Interviewer: What chemical problem does this site pose?

Designer: It mixes hydrophobic side chains with acidic and basic ones across strands and loops, so a binder must cover greasy surface while accommodating the charges beside it. The target is the hypervirulence associated protein TUDOR domain-containing protein from Cryptococcaceae. All structures and outcomes here are computed predictions, and real binding may differ.

Interviewer: The target sequence is: MSAPNKPLQLDPSQIYLQVSHSVSQPPPNPITKTGHQLRYVGQVGELEGEGVWQVIRPDGQVVKRGEEDWTKGEKSVVEEVKKLQGVKGVKVMPEVKQRPKRSEF

The starting design, a 91-residue minibinder, is: GIGDLHRVWSDPGRSNREVERYYRRVERELRRLERRYRRYRRLRRLVRAMRRAIRRLIADGGRVSPESYLHVVDILKLFEQFRREVRRVLQ

A model of the two together, with the target as the first chain:
């Protein structure tokens, strides 16, 4: 029996992958052929087979949303992660935009 | 229903308060499902997990964040498992 980890704290400016996998424990942090490193951040709520992974550039910097390097490399990274053993699916977490404040108008 | 969760969470035309009210309706629906299926251990467990996640959404006041997105994903995938389990045990 696994207990949930601490609540995730995510930076909306960063790129995260949702990875569905068949194993109870995520694989070690992989490095893609493009040199991107994937770092496991934690599980989605109480879904043991659903993980959240941070994407790190080859130079060690965190990949940020909108960077040209990521725009060009996203498809290759995602497809490579889909091919990892035990991985059933991969989705890039969508950009989360704040709702307009109506009470200020 | 629960099935509208992602659409409501993502709707730029709704206020945080309107979204929170929707979450509270979902929580009440989940409470009824938990009572209805209380004798089925796995179904009860799935509903309780969804209730924990919806309560986190309520506590966040209907705000949009990467964390609230993940709570929405959590609930929707748990609901898919719930529906599959209902079909399995009540065929």
């Amino acid at each position: 029996m696994s207990a949930p980890n601490k609540p995730l704290q995510l930076d909306p400016s960063q790129i995260y992958l949702q990875v569905s996998h068949s194993v109870s424990q995520p694989p070690p942090n992989p490095i893609t052929k493009t040199g991107h490193q994937l770092r496991y951040v934690g599980q989605v709520g109480e879904l043991e087979g659903e993980g959240v992974w941070q994407v790190i550039r080859p130079d060690g910097q965190v990949v940020k949303r909108g960077e040209e390097d990521w725009t060009k490399g996203e498809k290759s990274v995602v497809e490579e992660v889909k091919k990892l053993q035990g991985v059933k699916g991969v989705k890039v977490m969508p950009e989360v935009k704040q709702r307009p404040k109506r009470s200020e108008f | 229903g629960i099935g509208d969760l992602h659409r409501v969470w993502s709707d730029p035309g709704r206020s945080n308060r309107e979204v929170e009210r929707y979450y509270r309706r979902v929580e009440r629906e989940l409470r009824r499902l938990e009572r209805r299926y209380r004798r089925y251990r796995r179904l009860r467990r799935l509903v309780r997990a969804m209730r924990r996640a919806i309560r986190r959404l309520i506590a966040d006041g209907g705000r949009v964040s990467p964390e609230s997105y993940l709570h929405v994903v959590d609930i929707l995938k748990l609901f898919e498992q719930f529906r599959r389990e209902v079909r399995r045990v009540l065929q």

Each candidate is compared with the template, the best design so far. What does V73A do in the binder's helix 4?

Designer: The predicted effect is negative. Valine rests against target V44, whereas alanine loses that contact and only grazes target Q18. It is probably too short to fill the space.

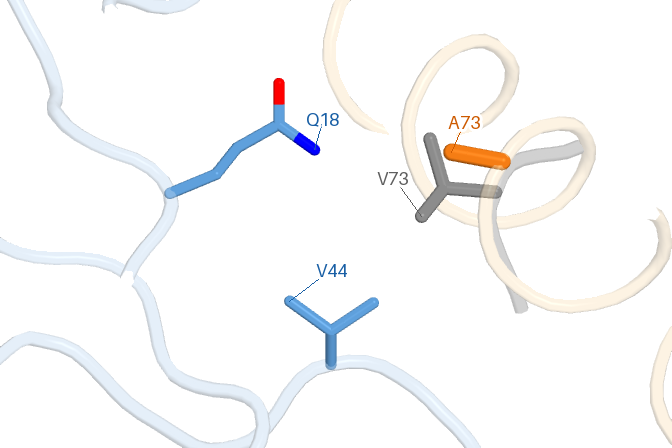
V73A beside target Q18 and V44, with the old side chain gray, the new one orange and target residues blue. These views use one predicted model apiece and draw its polar contacts as dashes; the description keeps to bonds found in a majority of the models.

Interviewer: And E67A, in the same helix?

Designer: The predicted effect is neutral, so the template stays. Glutamate hydrogen-bonds to the backbone of target L10, while alanine just brushes target L8. That bond appears dispensable.

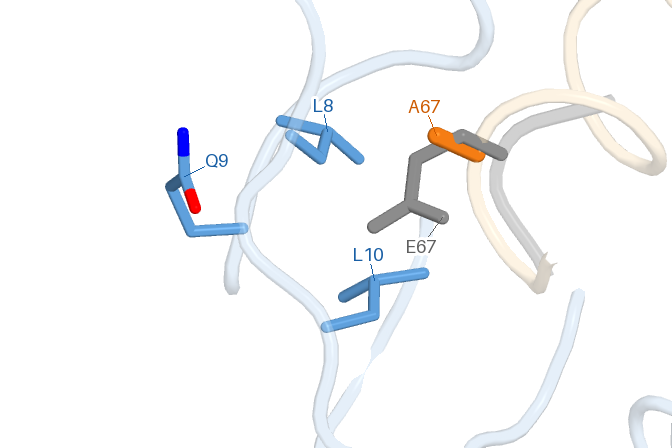
E67A with target L8, Q9 and L10.

Interviewer: What about R14A, in a binder loop?

Designer: It makes no appreciable difference to the prediction. Both side chains hardly reach target R99, so there is little to lose.

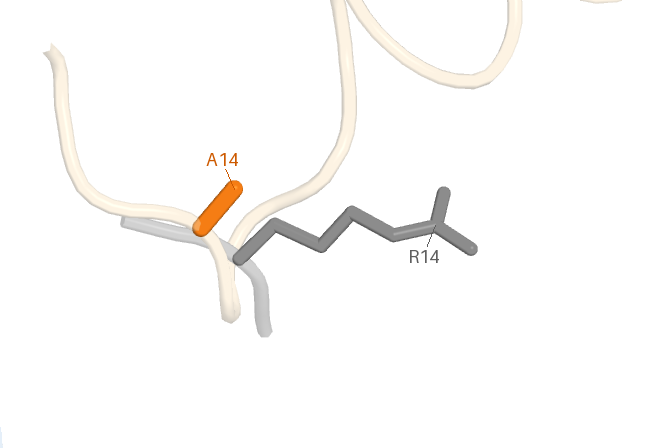
R14A, with no target residue close enough to draw.

Interviewer: How does V64Q fare, in the loop before helix 4?

Designer: Its predicted effect is positive, and it enters the template. Glutamine keeps valine's packing on target V96 and R99, and trades a backbone hydrogen bond with target Q98 for a bond to the backbone of target K97. Binder W9 gains packing on target P94, and binder R56 on target P7, though binder Y69 loses its bond to target K91. The benefit may lie in this wider rearrangement.

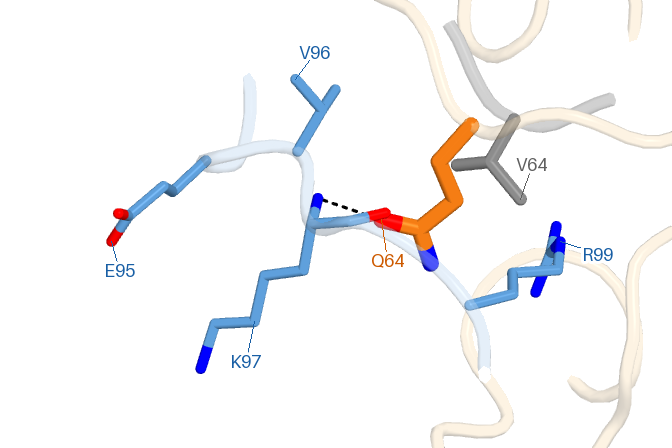
V64Q with target E95, V96, K97 and R99.

Interviewer: What happens with R14L?

Designer: The predicted effect is neutral. Leucine, like arginine, only skims target R99 and P100, suggesting this position contributes little.

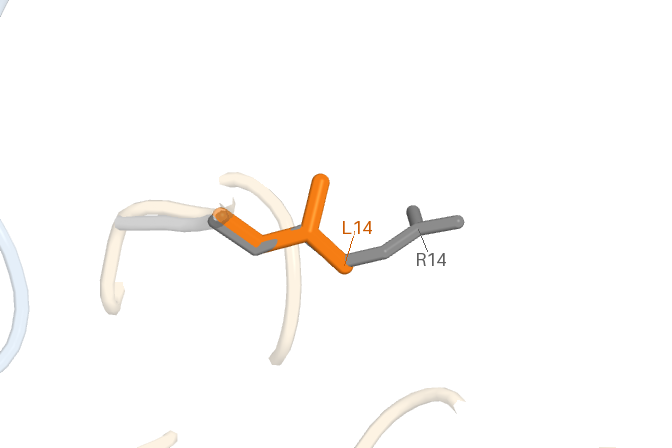
R14L, with no target residue near enough to show.

Interviewer: And L70M, in helix 4?

Designer: The predicted effect is strongly negative. Leucine sits against target V44, V52 and M93. Methionine keeps V44 and M93 and reaches L8 and L10, but leaves V52. Branched leucine probably fits this hydrophobic patch better than a longer, flexible chain.

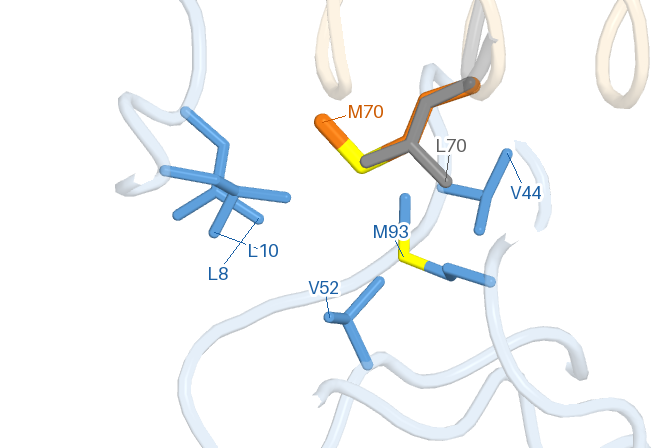
L70M among target L8, L10, V44, V52 and M93.

Interviewer: What does Q64P do?

Designer: The prediction is essentially unchanged, and glutamine stays. Proline still lies against target V96 and R99 but loses the bond to target K97. Binder N16 and Y69 gain hydrogen bonds, which may compensate, so the K97 bond does not look essential.

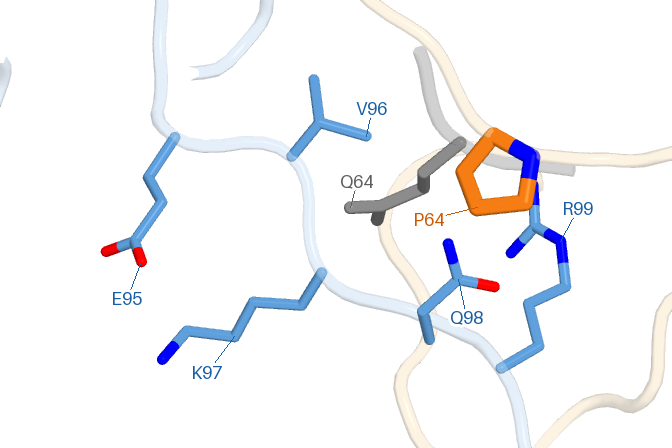
Q64P alongside target residues E95 to R99.

Interviewer: How about K77R, in helix 4?

Designer: This has a large negative predicted effect. Arginine keeps lysine's salt bridge with target E50 and its contact with target L47, but no longer packs against E50. Binder W9, N16 and R56 lose packing too. The broader guanidinium group may shift the binder despite carrying the same charge.

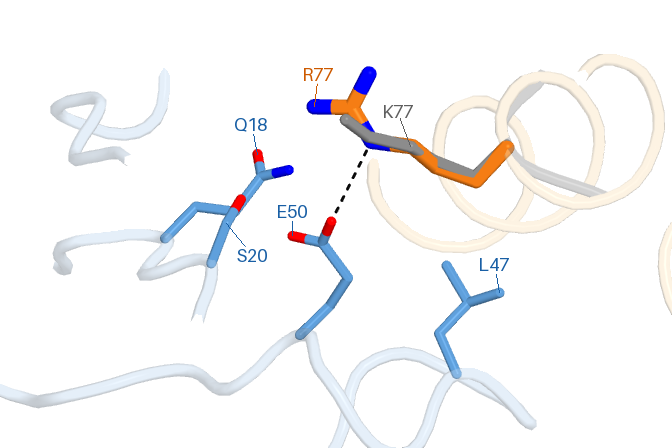
K77R with target Q18, S20, L47 and E50.

Interviewer: And Q64F?

Designer: The predicted effect is sharply negative. Phenylalanine spreads along target V96 through R99 but cannot hydrogen-bond to K97, and binder W9, N16 and E67 lose packing. Since proline gives up that bond without penalty, the ring's bulk is the likelier problem.

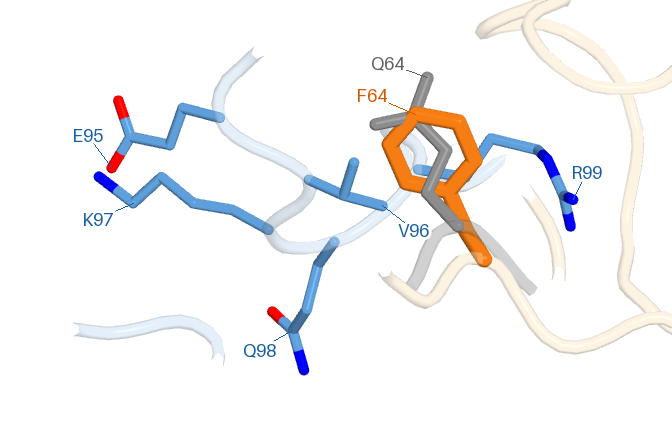
Q64F alongside target residues E95 to R99.

Interviewer: What comes of E67I?

Designer: A large negative predicted effect. In this template, glutamate lies against target Q9 and L10 and bonds to the L10 backbone. Isoleucine packs on L8 and L10 without that bond, and binder Q64 loses its own to target K97. Alanine was tolerated earlier, which points to branched, hydrophobic bulk as the trouble.

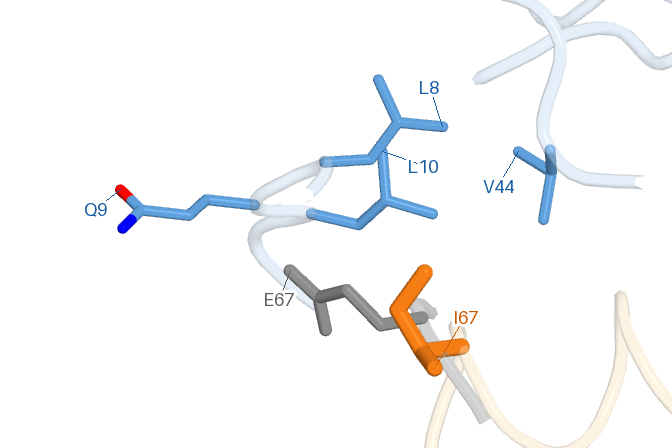
E67I with target L8, Q9, L10 and V44.

Interviewer: And E67W?

Designer: Here the predicted effect is strongly negative. The complex cannot be modelled with confidence, so nothing reliable can be said about what replaces glutamate's contacts. The result is consistent with limited room beside this target loop.

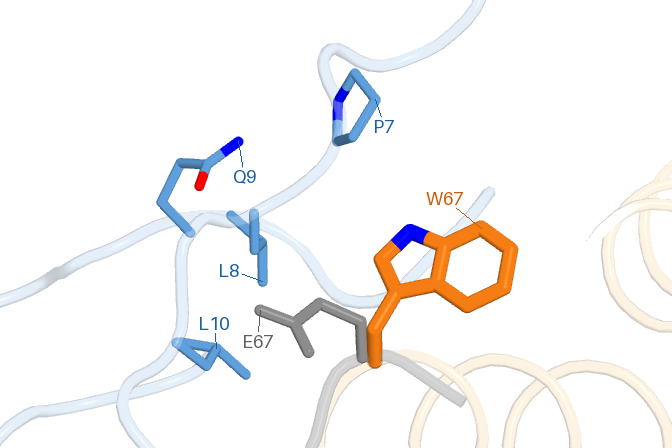
E67W near target P7, L8, Q9 and L10.

Interviewer: What does W9Y do in helix 1?

Designer: Its predicted effect is negative. Tyrosine retains the backbone hydrogen bond with target R99 but loses tryptophan's packing on target P94 and V96. The larger indole ring seems necessary to cover them.

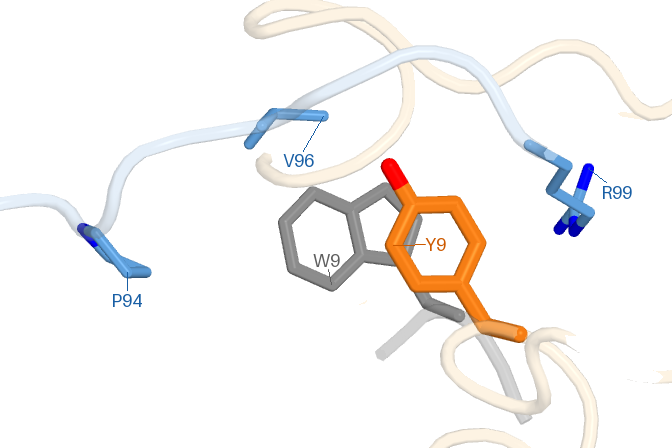
W9Y with target P94, V96 and R99.

Interviewer: How does P12N fare, in the binder loop that follows?

Designer: The predicted effect comes out negative. Asparagine packs against target P100, which proline only grazes, but binder W9 and N16 lose packing and binder Q64 loses its bond to target K97. Proline's rigidity may help hold the surrounding residues in place.

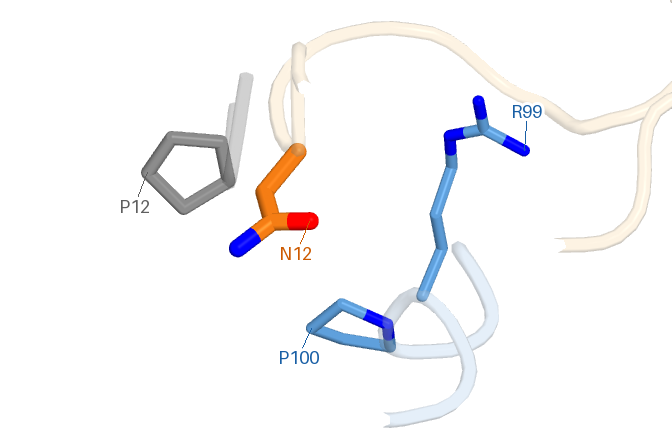
Binder mutation P12N beside target R99 and P100.

Interviewer: What about L78Y, in helix 4?

Designer: The predicted effect is heavily negative. Tyrosine keeps leucine's contact with target L47 and adds hydrogen bonds to the backbone of target E46 and L47. However, binder D74 loses its own bond to the E46 backbone and its packing on target G45. The ring may be displacing a useful neighbor.

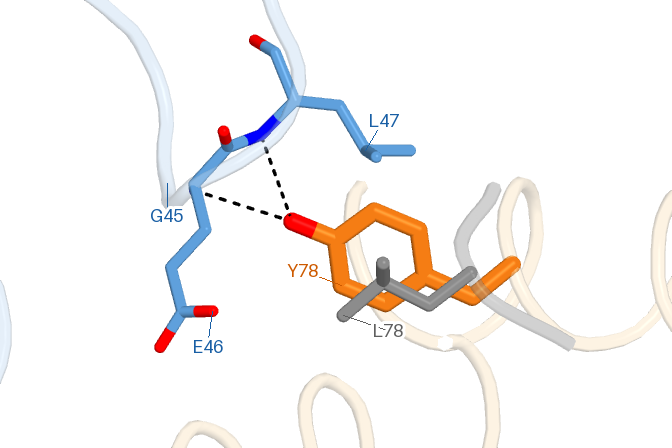
L78Y with target G45, E46 and L47.

Interviewer: And R52Q, in helix 3?

Designer: The predicted effect is neutral. The salt bridge with target E46 disappears, and glutamine finds no lasting partner. Water may compete well for such a charge pair, leaving it little net value.

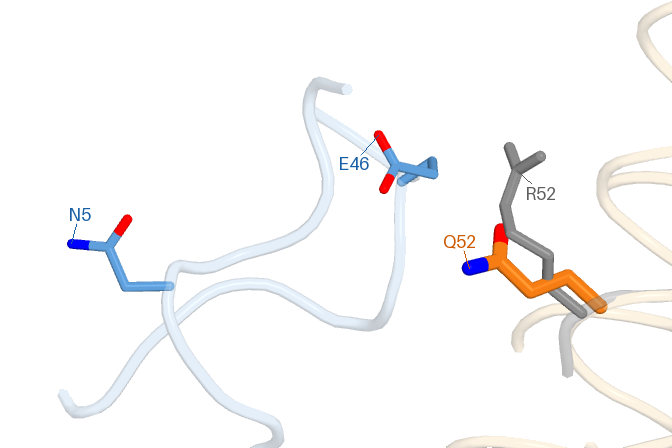
R52Q with target N5 and E46.

Interviewer: What happens with R56W, in that same helix?

Designer: A negative effect is predicted. Arginine lies against target P7, whereas tryptophan makes no steady contact, and binder E67 loses packing on target Q9 and L10. The rigid ring perhaps cannot follow this loop as a flexible chain can.

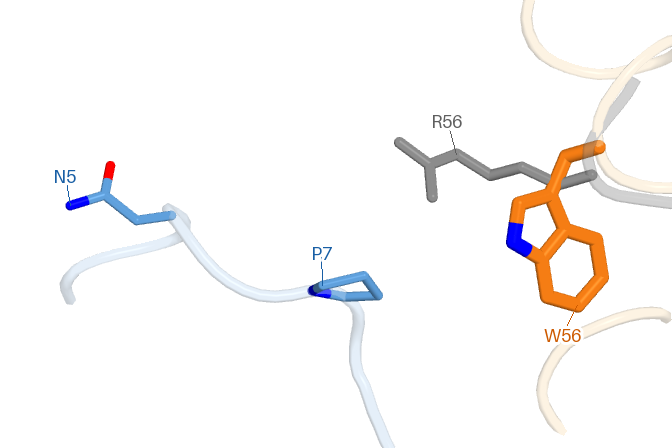
R56W near target N5 and P7.

Interviewer: How about H71D, in helix 4?

Designer: The predicted effect is positive, so it joins V64Q in the template. Neither histidine nor aspartate touches the target consistently, and the contacts do not explain the gain. Added negative charge might help this arginine-rich binder, but that is conjecture.

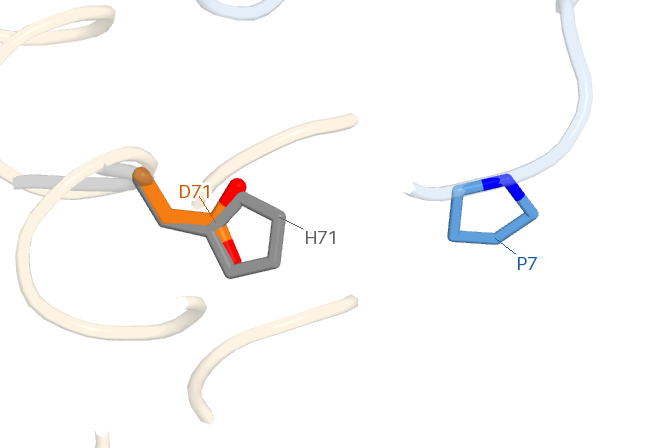
H71D with target P7.

Interviewer: And D74Q, a turn along that helix?

Designer: Its predicted effect is positive, and it is carried forward. Aspartate packs on target G45 and L47 and bonds to the backbone of target E46. Glutamine gives up G45, keeps the other contacts, and also packs against E46 and hydrogen-bonds to its side chain. A longer, neutral amide plausibly suits that glutamate better than another negative charge.

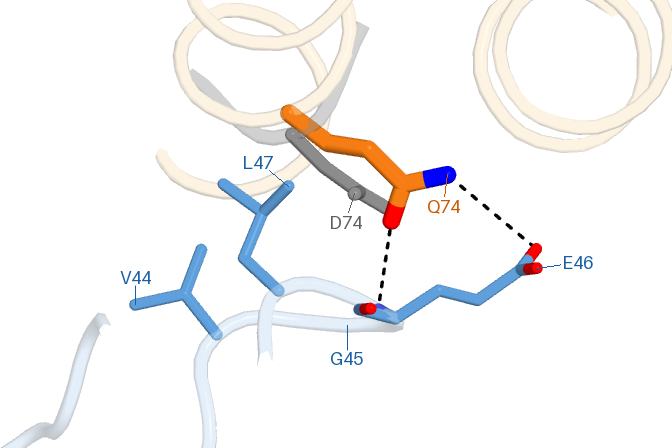
D74Q with target V44, G45, E46 and L47.

Interviewer: Which design comes out best overall?

Designer: The one carrying V64Q+H71D+D74Q. Its predicted effect relative to the start is strongly positive, and its interface is modelled with confidence.

Its sequence is: GIGDLHRVWSDPGRSNREVERYYRRVERELRRLERRYRRYRRLRRLVRAMRRAIRRLIADGGRQSPESYLDVVQILKLFEQFRREVRRVLQ

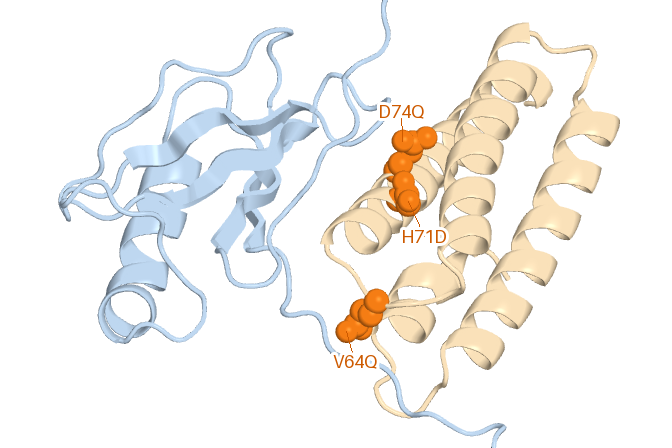
The final complex, with the target pale blue, the binder pale orange and the side chains that differ from the start as orange spheres.

Interviewer: So what does this target want from a binder?

Designer: The predictions favor closely fitted aliphatic side chains on helix 4: binder L70 against target V44, V52 and M93, binder V73 against target V44, and binder L78 against target L47. Beside them, they favor lysine at binder position 77 for target E50, glutamine at 74 for target E46, and aspartate at 71 for unclear reasons. Binder P66 and Y69 also sit in the interface, though no candidate changes them.

Along the target's stretch from P94 to R99, the predictions favor tryptophan at binder position 9, proline at 12, and glutamine or proline at 64, with the binder's backbone hydrogen-bonding to target R99. Binder position 67 accepts glutamate or alanine, 56 prefers arginine to tryptophan, and 14 and 52 tolerate the changes tried.

They disfavor aromatic rings at binder positions 64 and 78, bulky hydrophobic residues at 67, and shrinking V73 or W9. Even conservative swaps such as L70M and K77R are costly in the predictions, and a new contact can be a poor trade when it disturbs those around it.